Mutating a nanobody against an Aliidiomarina HPt domain-containing protein

The target, an HPt domain-containing protein from Aliidiomarina, is represented by this sequence: MQGKDAQLDTELLQQYVEILGKEGIAASFITFESMCPQYLQELHGLMGLENETAIRQCAHKMKGSCRSLGFIRLGQSMEVIEKEQWTMAQLEARVSAWGPMMHEDIAAAKAWLANQT

The starting nanobody has this sequence: QVQLQESGGGLVQAGDSLRLSCAASGRGFKLLFMGWFRQAPGKEREFVAGIRWEDGSIHYADFVKGRFTISRDNVKNTVYLQMNSLKPEDTAVYYCAALVQNIGDPFFLLGLYWGQGTQVTVSS

Computed backbone of the complex, before any changes:
């Protein structure tokens, strides 16, 4: 089992390669990448309303989506929003950092996949 | 949520046959794949055979070499593995796996579910 600061759950991804083939999991990464702007737009809207309960529910769903595709640290960051105490300034900083981290981790997943035989 | 029920394992002699089955039940999902993995003691879990549910395409691991046949019953959401010409090397716990897409969740992606496993033991 990979640590909670790990970038990718490669054991899970290897199982997906066996189940879906490389092309199948590549399509899932593309779908996730296309959905991320919608996740962030929803989260920013809820932050503008300062609706903490809805923010935590959105983070919960984002966490699940991340973990289902093996994005460990992206999911962990959403778990912090879901379960921990934070100020709006801390929340804004975390969400702002999440976007670049998401791009980095999707790129890492695609690179990992390209190296699978 | 999805529940998987495997059956059909047992102790047999080399050359014998066994048939495994696995049924998926539950609500709120679209089934994408069902199949079988196996894990021998001290070894990593490895793919055996599977069916992509949308088009029915079948995939086998190379070590199967025509000895195993996978099939399905679409109505019962059930997958079967016919294992012929069993060898001691086939001794393992066999796990049913199902990959699903959750219906009605606007953030839905993939869900991978596993059965509890069924032991297959092949003696010389």
């Amino acid at each position: 089992m990979q640590g909670k600061d790990a970038q990718l759950d490669t054991e899970l991804l290897q199982q997906y390669v066996e189940i879906l083939g490389k092309e199948g999991i590549a399509a899932s990464f593309i779908t996730f990448e296309s959905m991320c702007p919608q996740y962030l737009q929803e989260l920013h809207g809820l932050m503008g309303l300062e609706n903490e309960t809805a923010i935590r529910q959105c983070a919960h769903k984002m966490k699940g989506s991340c973990r289902s595709l093996g994005f460990i640290r992206l999911g962990q960051s959403m778990e912090v929003i879901e379960k921990e105490q934070w100020t709006m300034a801390q929340l804004e900083a975390r969400v702002s950092a999440w976007g670049p981290m998401m791009h980095e981790d999707i790129a890492a997943a695609k690179a990992w996949l390209a190296n699978q035989t | 949520q999805v529940q998987l029920q495997e059956s059909g394992g047992g102790l047999v002699q080399a050359g014998d046959s066994l048939r495994l089955s696995c049924a998926a039940s539950g609500r709120g999902f679209k089934l994408l794949f069902m199949g079988w993995f196996r894990q021998a003691p001290g070894k990593e879990r490895e793919f055996v055979a599977g069916i992509r549910w949308e088009d029915g395409s079948i995939h086998y691991a190379d070590f199967v070499k025509g000895r195993f046949t996978i099939s399905r019953d679409n109505v019962k959401n059930t997958v079967y593995l016919q294992m012929n010409s069993l060898k001691p090397e086939d001794t393992a716990v066999y796990y049913c796996a199902a990959l699903v897409q959750n219906i009605g969740d606007p953030f839905f992606l993939l869900g991978l579910y596993w059965g509890q496993g069924t032991q297959v033991t092949v003696s010389s």

The site is mostly helical. Initially, the binder's Phe33, Arg52 and Leu99 gather around a target patch formed by Tyr16, Ile19 and Leu20, while its CDR3 loop also reaches target Tyr39 and Ser65. Numbering runs sequentially along each chain, without an antibody scheme, and all mutations are in the binder. Every structure, gain, loss and unchanged result here comes from computation rather than measurement.

What happens when Trp53 to Val in CDR2 is combined with Gly111 to Lys in CDR3? The pair is predicted to be strongly beneficial, and this mutant becomes the current lead. Neither position holds a steady contact before or after. Elsewhere, binder Phe107 gains target Met62, binder Phe108 gains target Ser28 and Met35, and binder Trp114 leaves target Gln15. The benefit may therefore be indirect, through a reseating of CDR3.

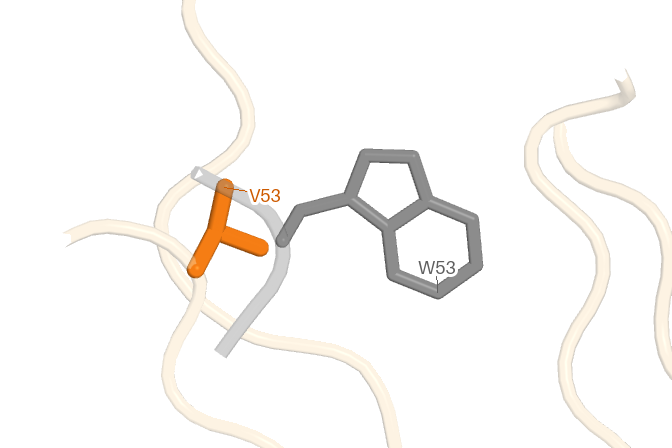
Trp53 to Val is shown with the old side chain gray and the new one orange; target residues, blue in close-ups, are too distant to appear. Here and below, any dashes link polar atoms that lie close in one sampled model; the text follows the consensus of the predictions, so the two can differ.

How does the current lead respond to Phe33 to Tyr in CDR1 with Leu99 to Met in CDR3? The prediction is strongly deleterious. Both original residues touch target Ile19, and Leu99 also meets target Tyr16 and Leu20. The mutant cannot be placed reliably, so it is only an inference that an added hydroxyl or a more flexible chain disturbs this hydrophobic patch.

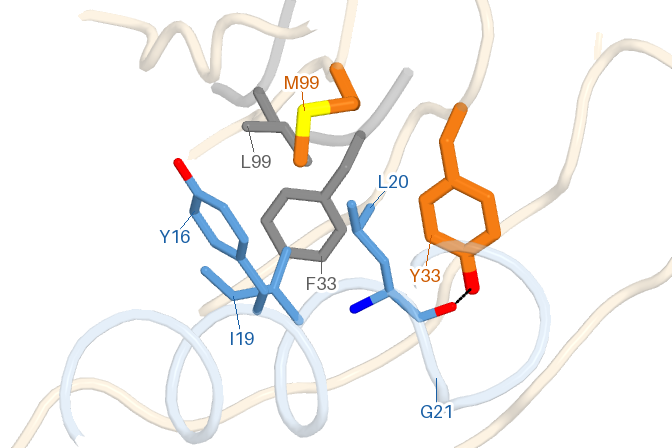
Leu99 to Met and Phe33 to Tyr are shown with target Tyr16, Ile19 and Leu20.

What about Phe33 to His with Phe107 to Gln? This mutant is also predicted to be strongly deleterious. In the current lead, Phe33 rests on target Ile19, and Phe107 on target Tyr39, Lys61 and Met62. More polar replacements could weaken both patches, but no dependable pose emerges to show how.

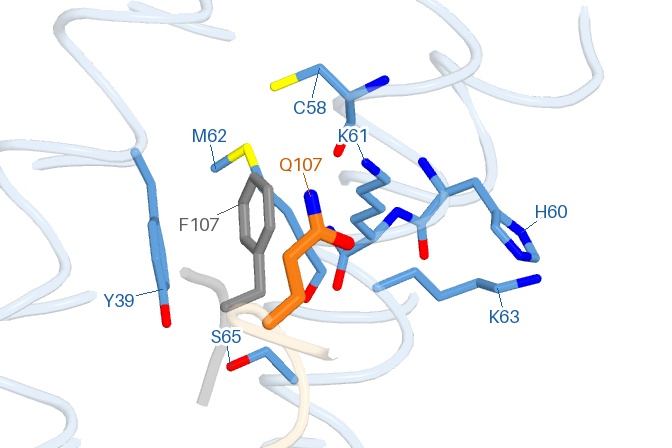
Phe107 to Gln is overlaid on the earlier pose, near target Tyr39, Lys61 and Met62.

What follows from Asp55 to Glu in CDR2 and Leu109 to Val in CDR3? They are predicted to be beneficial, and both are carried forward. Position 55 has no stable contact either way. Leu109 only grazes target Gly64, Ser65 and Ser68, whereas valine settles against Ser65. Its compact branch may fit this helix surface better.

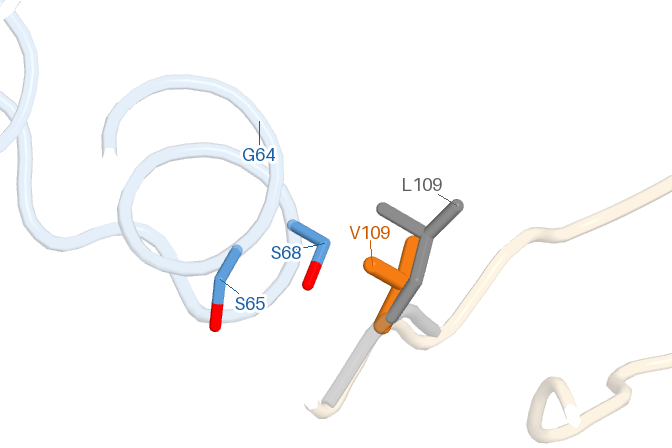
Leu109 to Val is shown beside target Gly64, Ser65 and Ser68.

How does Val109 to Leu fare alongside Leu110 to Gln? The predicted effect is deleterious. Position 109 returns to a glancing contact. Gln110 keeps target Leu69 and hydrogen-bonds to target Ser28, but gives up leucine's packing on target Tyr16 and its backbone bond to target Ser68. Binder Phe108 also loses backbone bonds to target Tyr39 and Ser65, suggesting a disturbance along the loop.

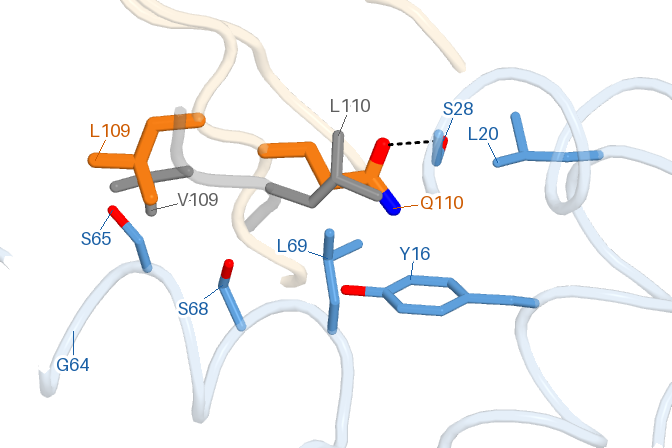
Leu110 to Gln and Val109 to Leu appear with target Tyr16, Ser28, Ser65, Ser68 and Leu69.

What is the effect of Phe33 to Trp with Phe107 to Leu? It is predicted to be strongly deleterious. Trp33 still touches target Ile19. Leu107 keeps target Tyr39 and Lys61 and adds a backbone bond to Tyr39, but trades target Met62 for Ser65. Extra bulk at 33 or loss of the broad ring at 107 could be responsible.

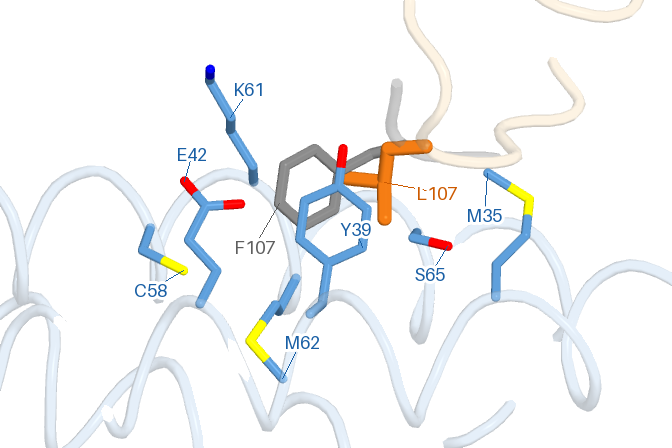
Phe107 to Leu is shown among target Tyr39, Lys61, Met62 and Ser65.

Where do Ile103 to Leu and Val109 to Leu, both in CDR3, take the design? The mutant is predicted to be deleterious. Neither residue at 103 engages the target steadily, while Leu109 again loosens the contact with target Ser65. This adds support for valine at 109, although that position never changes alone.

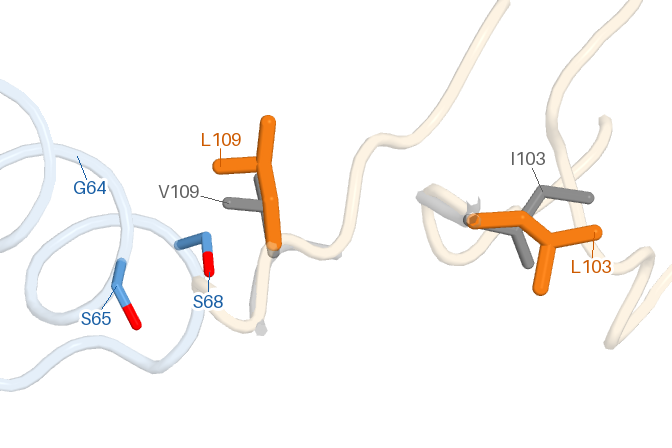
Val109 to Leu and Ile103 to Leu appear with target Gly64, Ser65 and Ser68.

What if Arg52 to Leu in CDR2 accompanies Phe107 to Leu? A strongly deleterious effect is predicted. Leu52 still lies against target Leu20 but cannot supply arginine's hydrogen bond to the backbone of target Ile19. Leu107 loses target Met62, and binder Phe108 loses its backbone bond to target Tyr39. Both parts of the interface probably suffer.

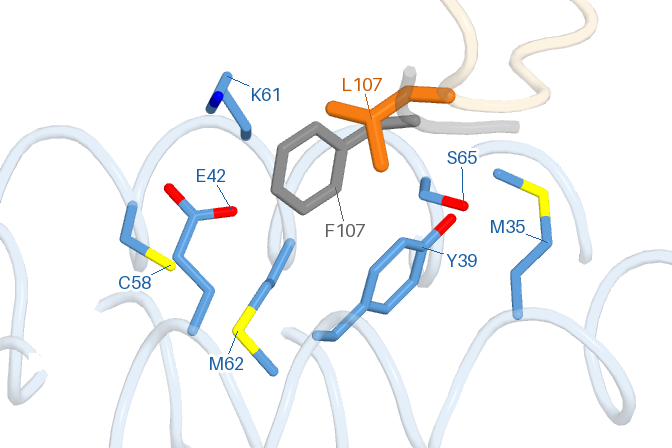
Phe107 to Leu is drawn with target Met35, Tyr39, Lys61 and Met62.

How do Leu32 to Tyr in CDR1 and Phe108 to Tyr in CDR3 perform? Together they are predicted to be deleterious. Binder Leu32 sits against target Leu20, which Tyr32 merely brushes. Binder Phe108 nestles among target Ser28, Thr31, Phe32, Met35 and Leu69; tyrosine adds a hydrogen bond to that serine but loses target Phe32. The new bond apparently does not repay the lost packing.

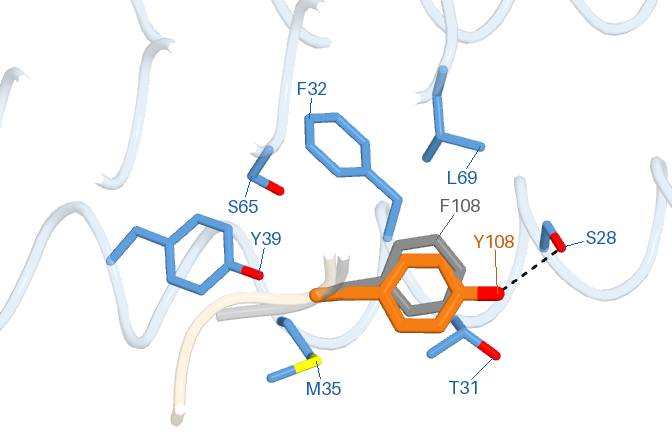
Phe108 to Tyr is shown with target Ser28, Thr31, Phe32, Met35 and Leu69.

What comes of combining Gly28 to Asp, Gly56 to Asp, Ile58 to Thr and Asp105 to Thr? The set is predicted to be beneficial and joins the current lead. These positions span all three CDRs, and none touches the target consistently before or after. The contacts do not explain the gain.

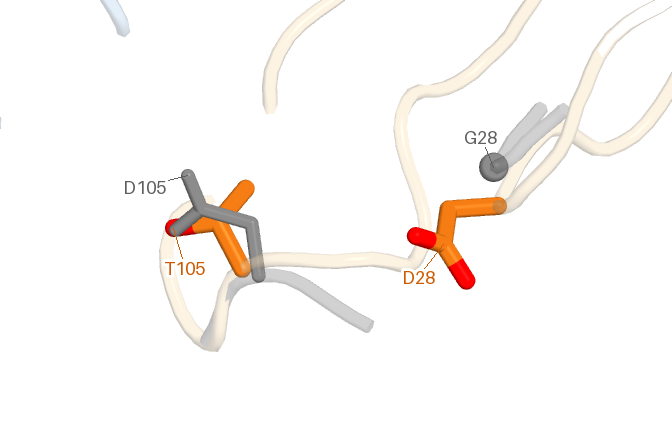
Asp105 to Thr and Gly28 to Asp are shown, with no target residue near enough to draw.

What do Gln101 to Glu and Phe108 to Leu do in CDR3? They are predicted to be roughly neutral, so the current lead stays. Position 101 remains without a steady partner. Leu108 loses target Ser28 and Met35 but retains target Thr31, Phe32 and Leu69 and the backbone bonds, while binder Pro106 gains a backbone bond to target Tyr39. An aromatic ring thus seems dispensable at 108.

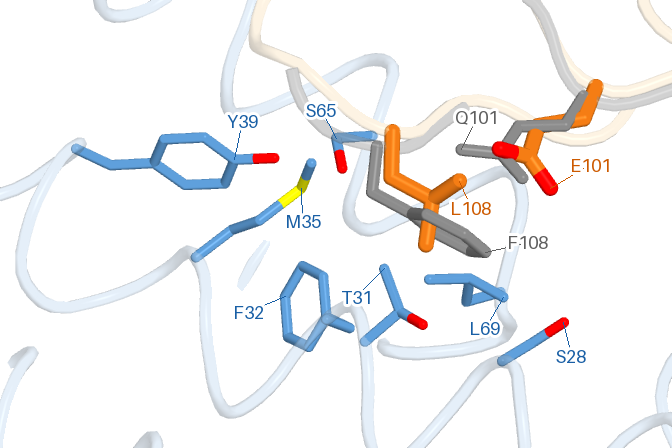
Phe108 to Leu and Gln101 to Glu appear with target Thr31, Phe32, Met35 and Leu69.

And Leu32 to Val with Phe108 to Ser? Here the prediction is strongly deleterious. Binder Val32 scarcely reaches target Leu20, and Ser108 keeps no steady contact. Binder Phe107 also shifts from target Lys61 and Met62 toward Met35. A small polar residue at 108 may be unable to anchor the loop.

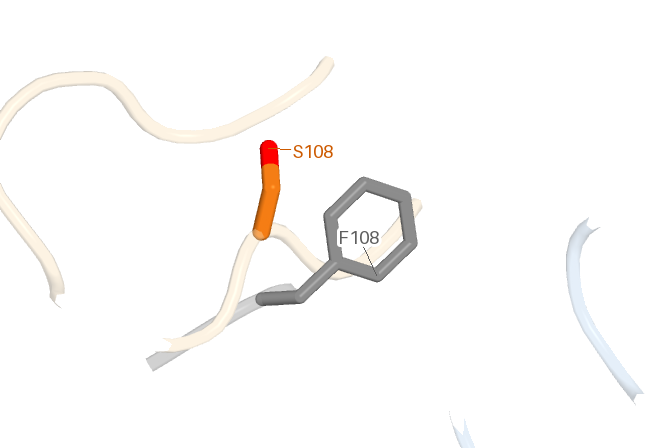
Phe108 to Ser is shown with the earlier binder overlaid on the new pose and no target residue in drawing range.

What results from Phe33 to Leu with Phe108 to Tyr? This pair is predicted to be strongly deleterious. Leu33 still meets target Ile19, and Tyr108 keeps the phenylalanine's contacts while hydrogen-bonding to target Ser28. Binder Leu32 does lose target Leu20, hinting at a shift in CDR1, but the contacts hardly explain so large a drop.

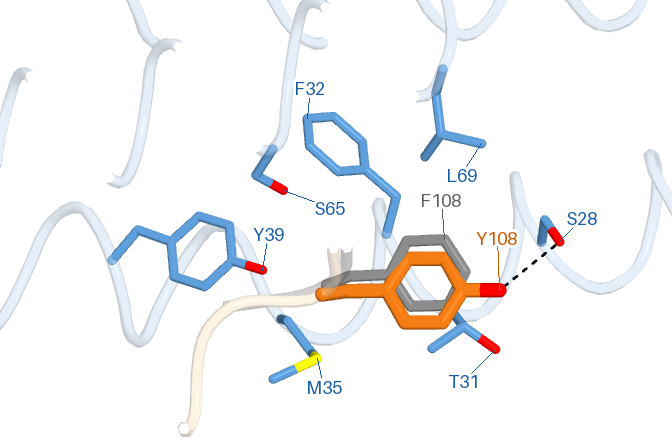
Phe108 to Tyr is drawn among target Ser28, Phe32, Met35 and Leu69.

How does CDR3 respond to Leu99 to Val, Phe107 to Tyr, Phe108 to Asp and Leu110 to Phe? The combination is predicted to be strongly deleterious. The original residues together cover much of the site, from target Tyr16 to Tyr39, and the mutant has no trustworthy pose. Burying a charge at 108 is a plausible cost, though any of the mutations could contribute.

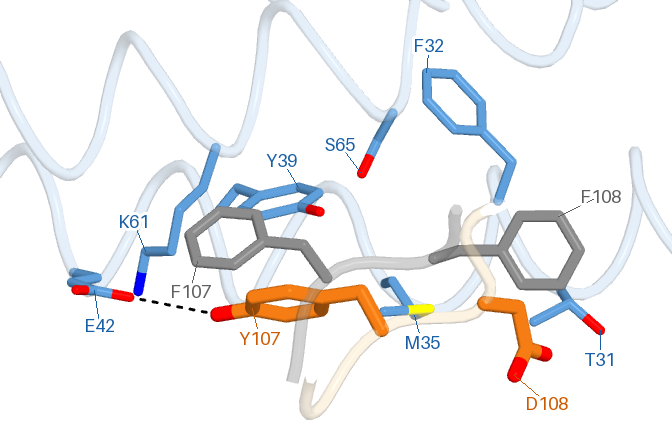
Phe107 to Tyr and Phe108 to Asp appear with target Phe32, Met35, Tyr39 and Lys61.

What do Arg52 to Leu and Phe107 to Leu do now that the current lead has changed? Again they are predicted to be strongly deleterious. Arg52 here bonds to the backbones of target Glu18 and Ile19, and leucine keeps only the packing on target Leu20. Leu107 once more loses target Met62, so similar losses accompany the drop in both backgrounds.

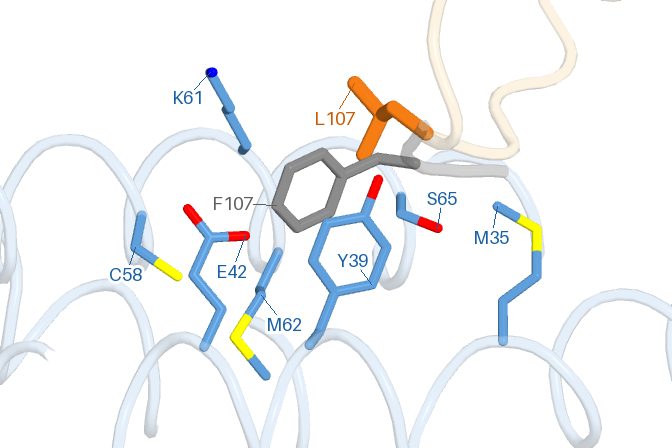
Phe107 to Leu is shown near target Tyr39, Lys61 and Met62.

What happens with Phe107 to Thr and Phe108 to Arg? The predicted result is strongly deleterious. Thr107 retains only target Lys61, and Arg108 just skims target Ser28 and Ser68, without the former backbone bonds. Binder Val109 and Leu110 also lose contacts. A short polar residue and a charged one seem poorly suited to this largely nonpolar surface.

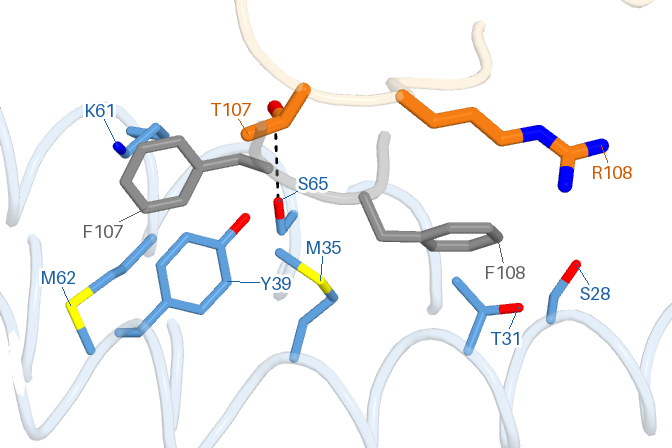
Phe108 to Arg and Phe107 to Thr appear with target Ser28, Met35, Tyr39 and Lys61.

The best design overall carries Gly28 to Asp, Trp53 to Val, Asp55 to Glu, Gly56 to Asp, Ile58 to Thr, Asp105 to Thr, Leu109 to Val and Gly111 to Lys. Together these are predicted to be strongly beneficial relative to the start, and the interface is modelled with confidence.

Its sequence is: QVQLQESGGGLVQAGDSLRLSCAASGRDFKLLFMGWFRQAPGKEREFVAGIRVEEDSTHYADFVKGRFTISRDNVKNTVYLQMNSLKPEDTAVYYCAALVQNIGTPFFVLKLYWGQGTQVTVSS

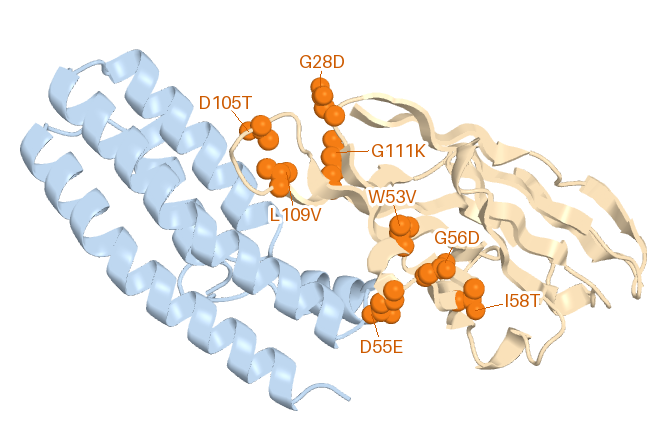
The final complex shows the target in pale blue and the binder in pale orange, with side chains that differ from the start as orange spheres.

Against this target, the predictions favor hydrophobic coverage of two patches, supported by hydrogen bonds involving the backbone. Around target Tyr16, Ile19 and Leu20, they favor the binder's Leu32, Phe33 and Leu99, with Arg52 bonding to the target backbone. Across the patch containing target Met35, Tyr39, Met62 and Leu69, they favor binder phenylalanine at 107, a sizeable nonpolar residue such as phenylalanine or leucine at 108, compact valine at 109 and leucine at 110.

They disfavor mutants that replace binder Phe33, Arg52 or Phe107, put a small polar or charged residue at 108, or trade packing for a hydrogen bond to target Ser28. Loop positions outside the contact surface also offer predicted gains. Because every mutant combines mutations, each preference for a single residue remains an inference.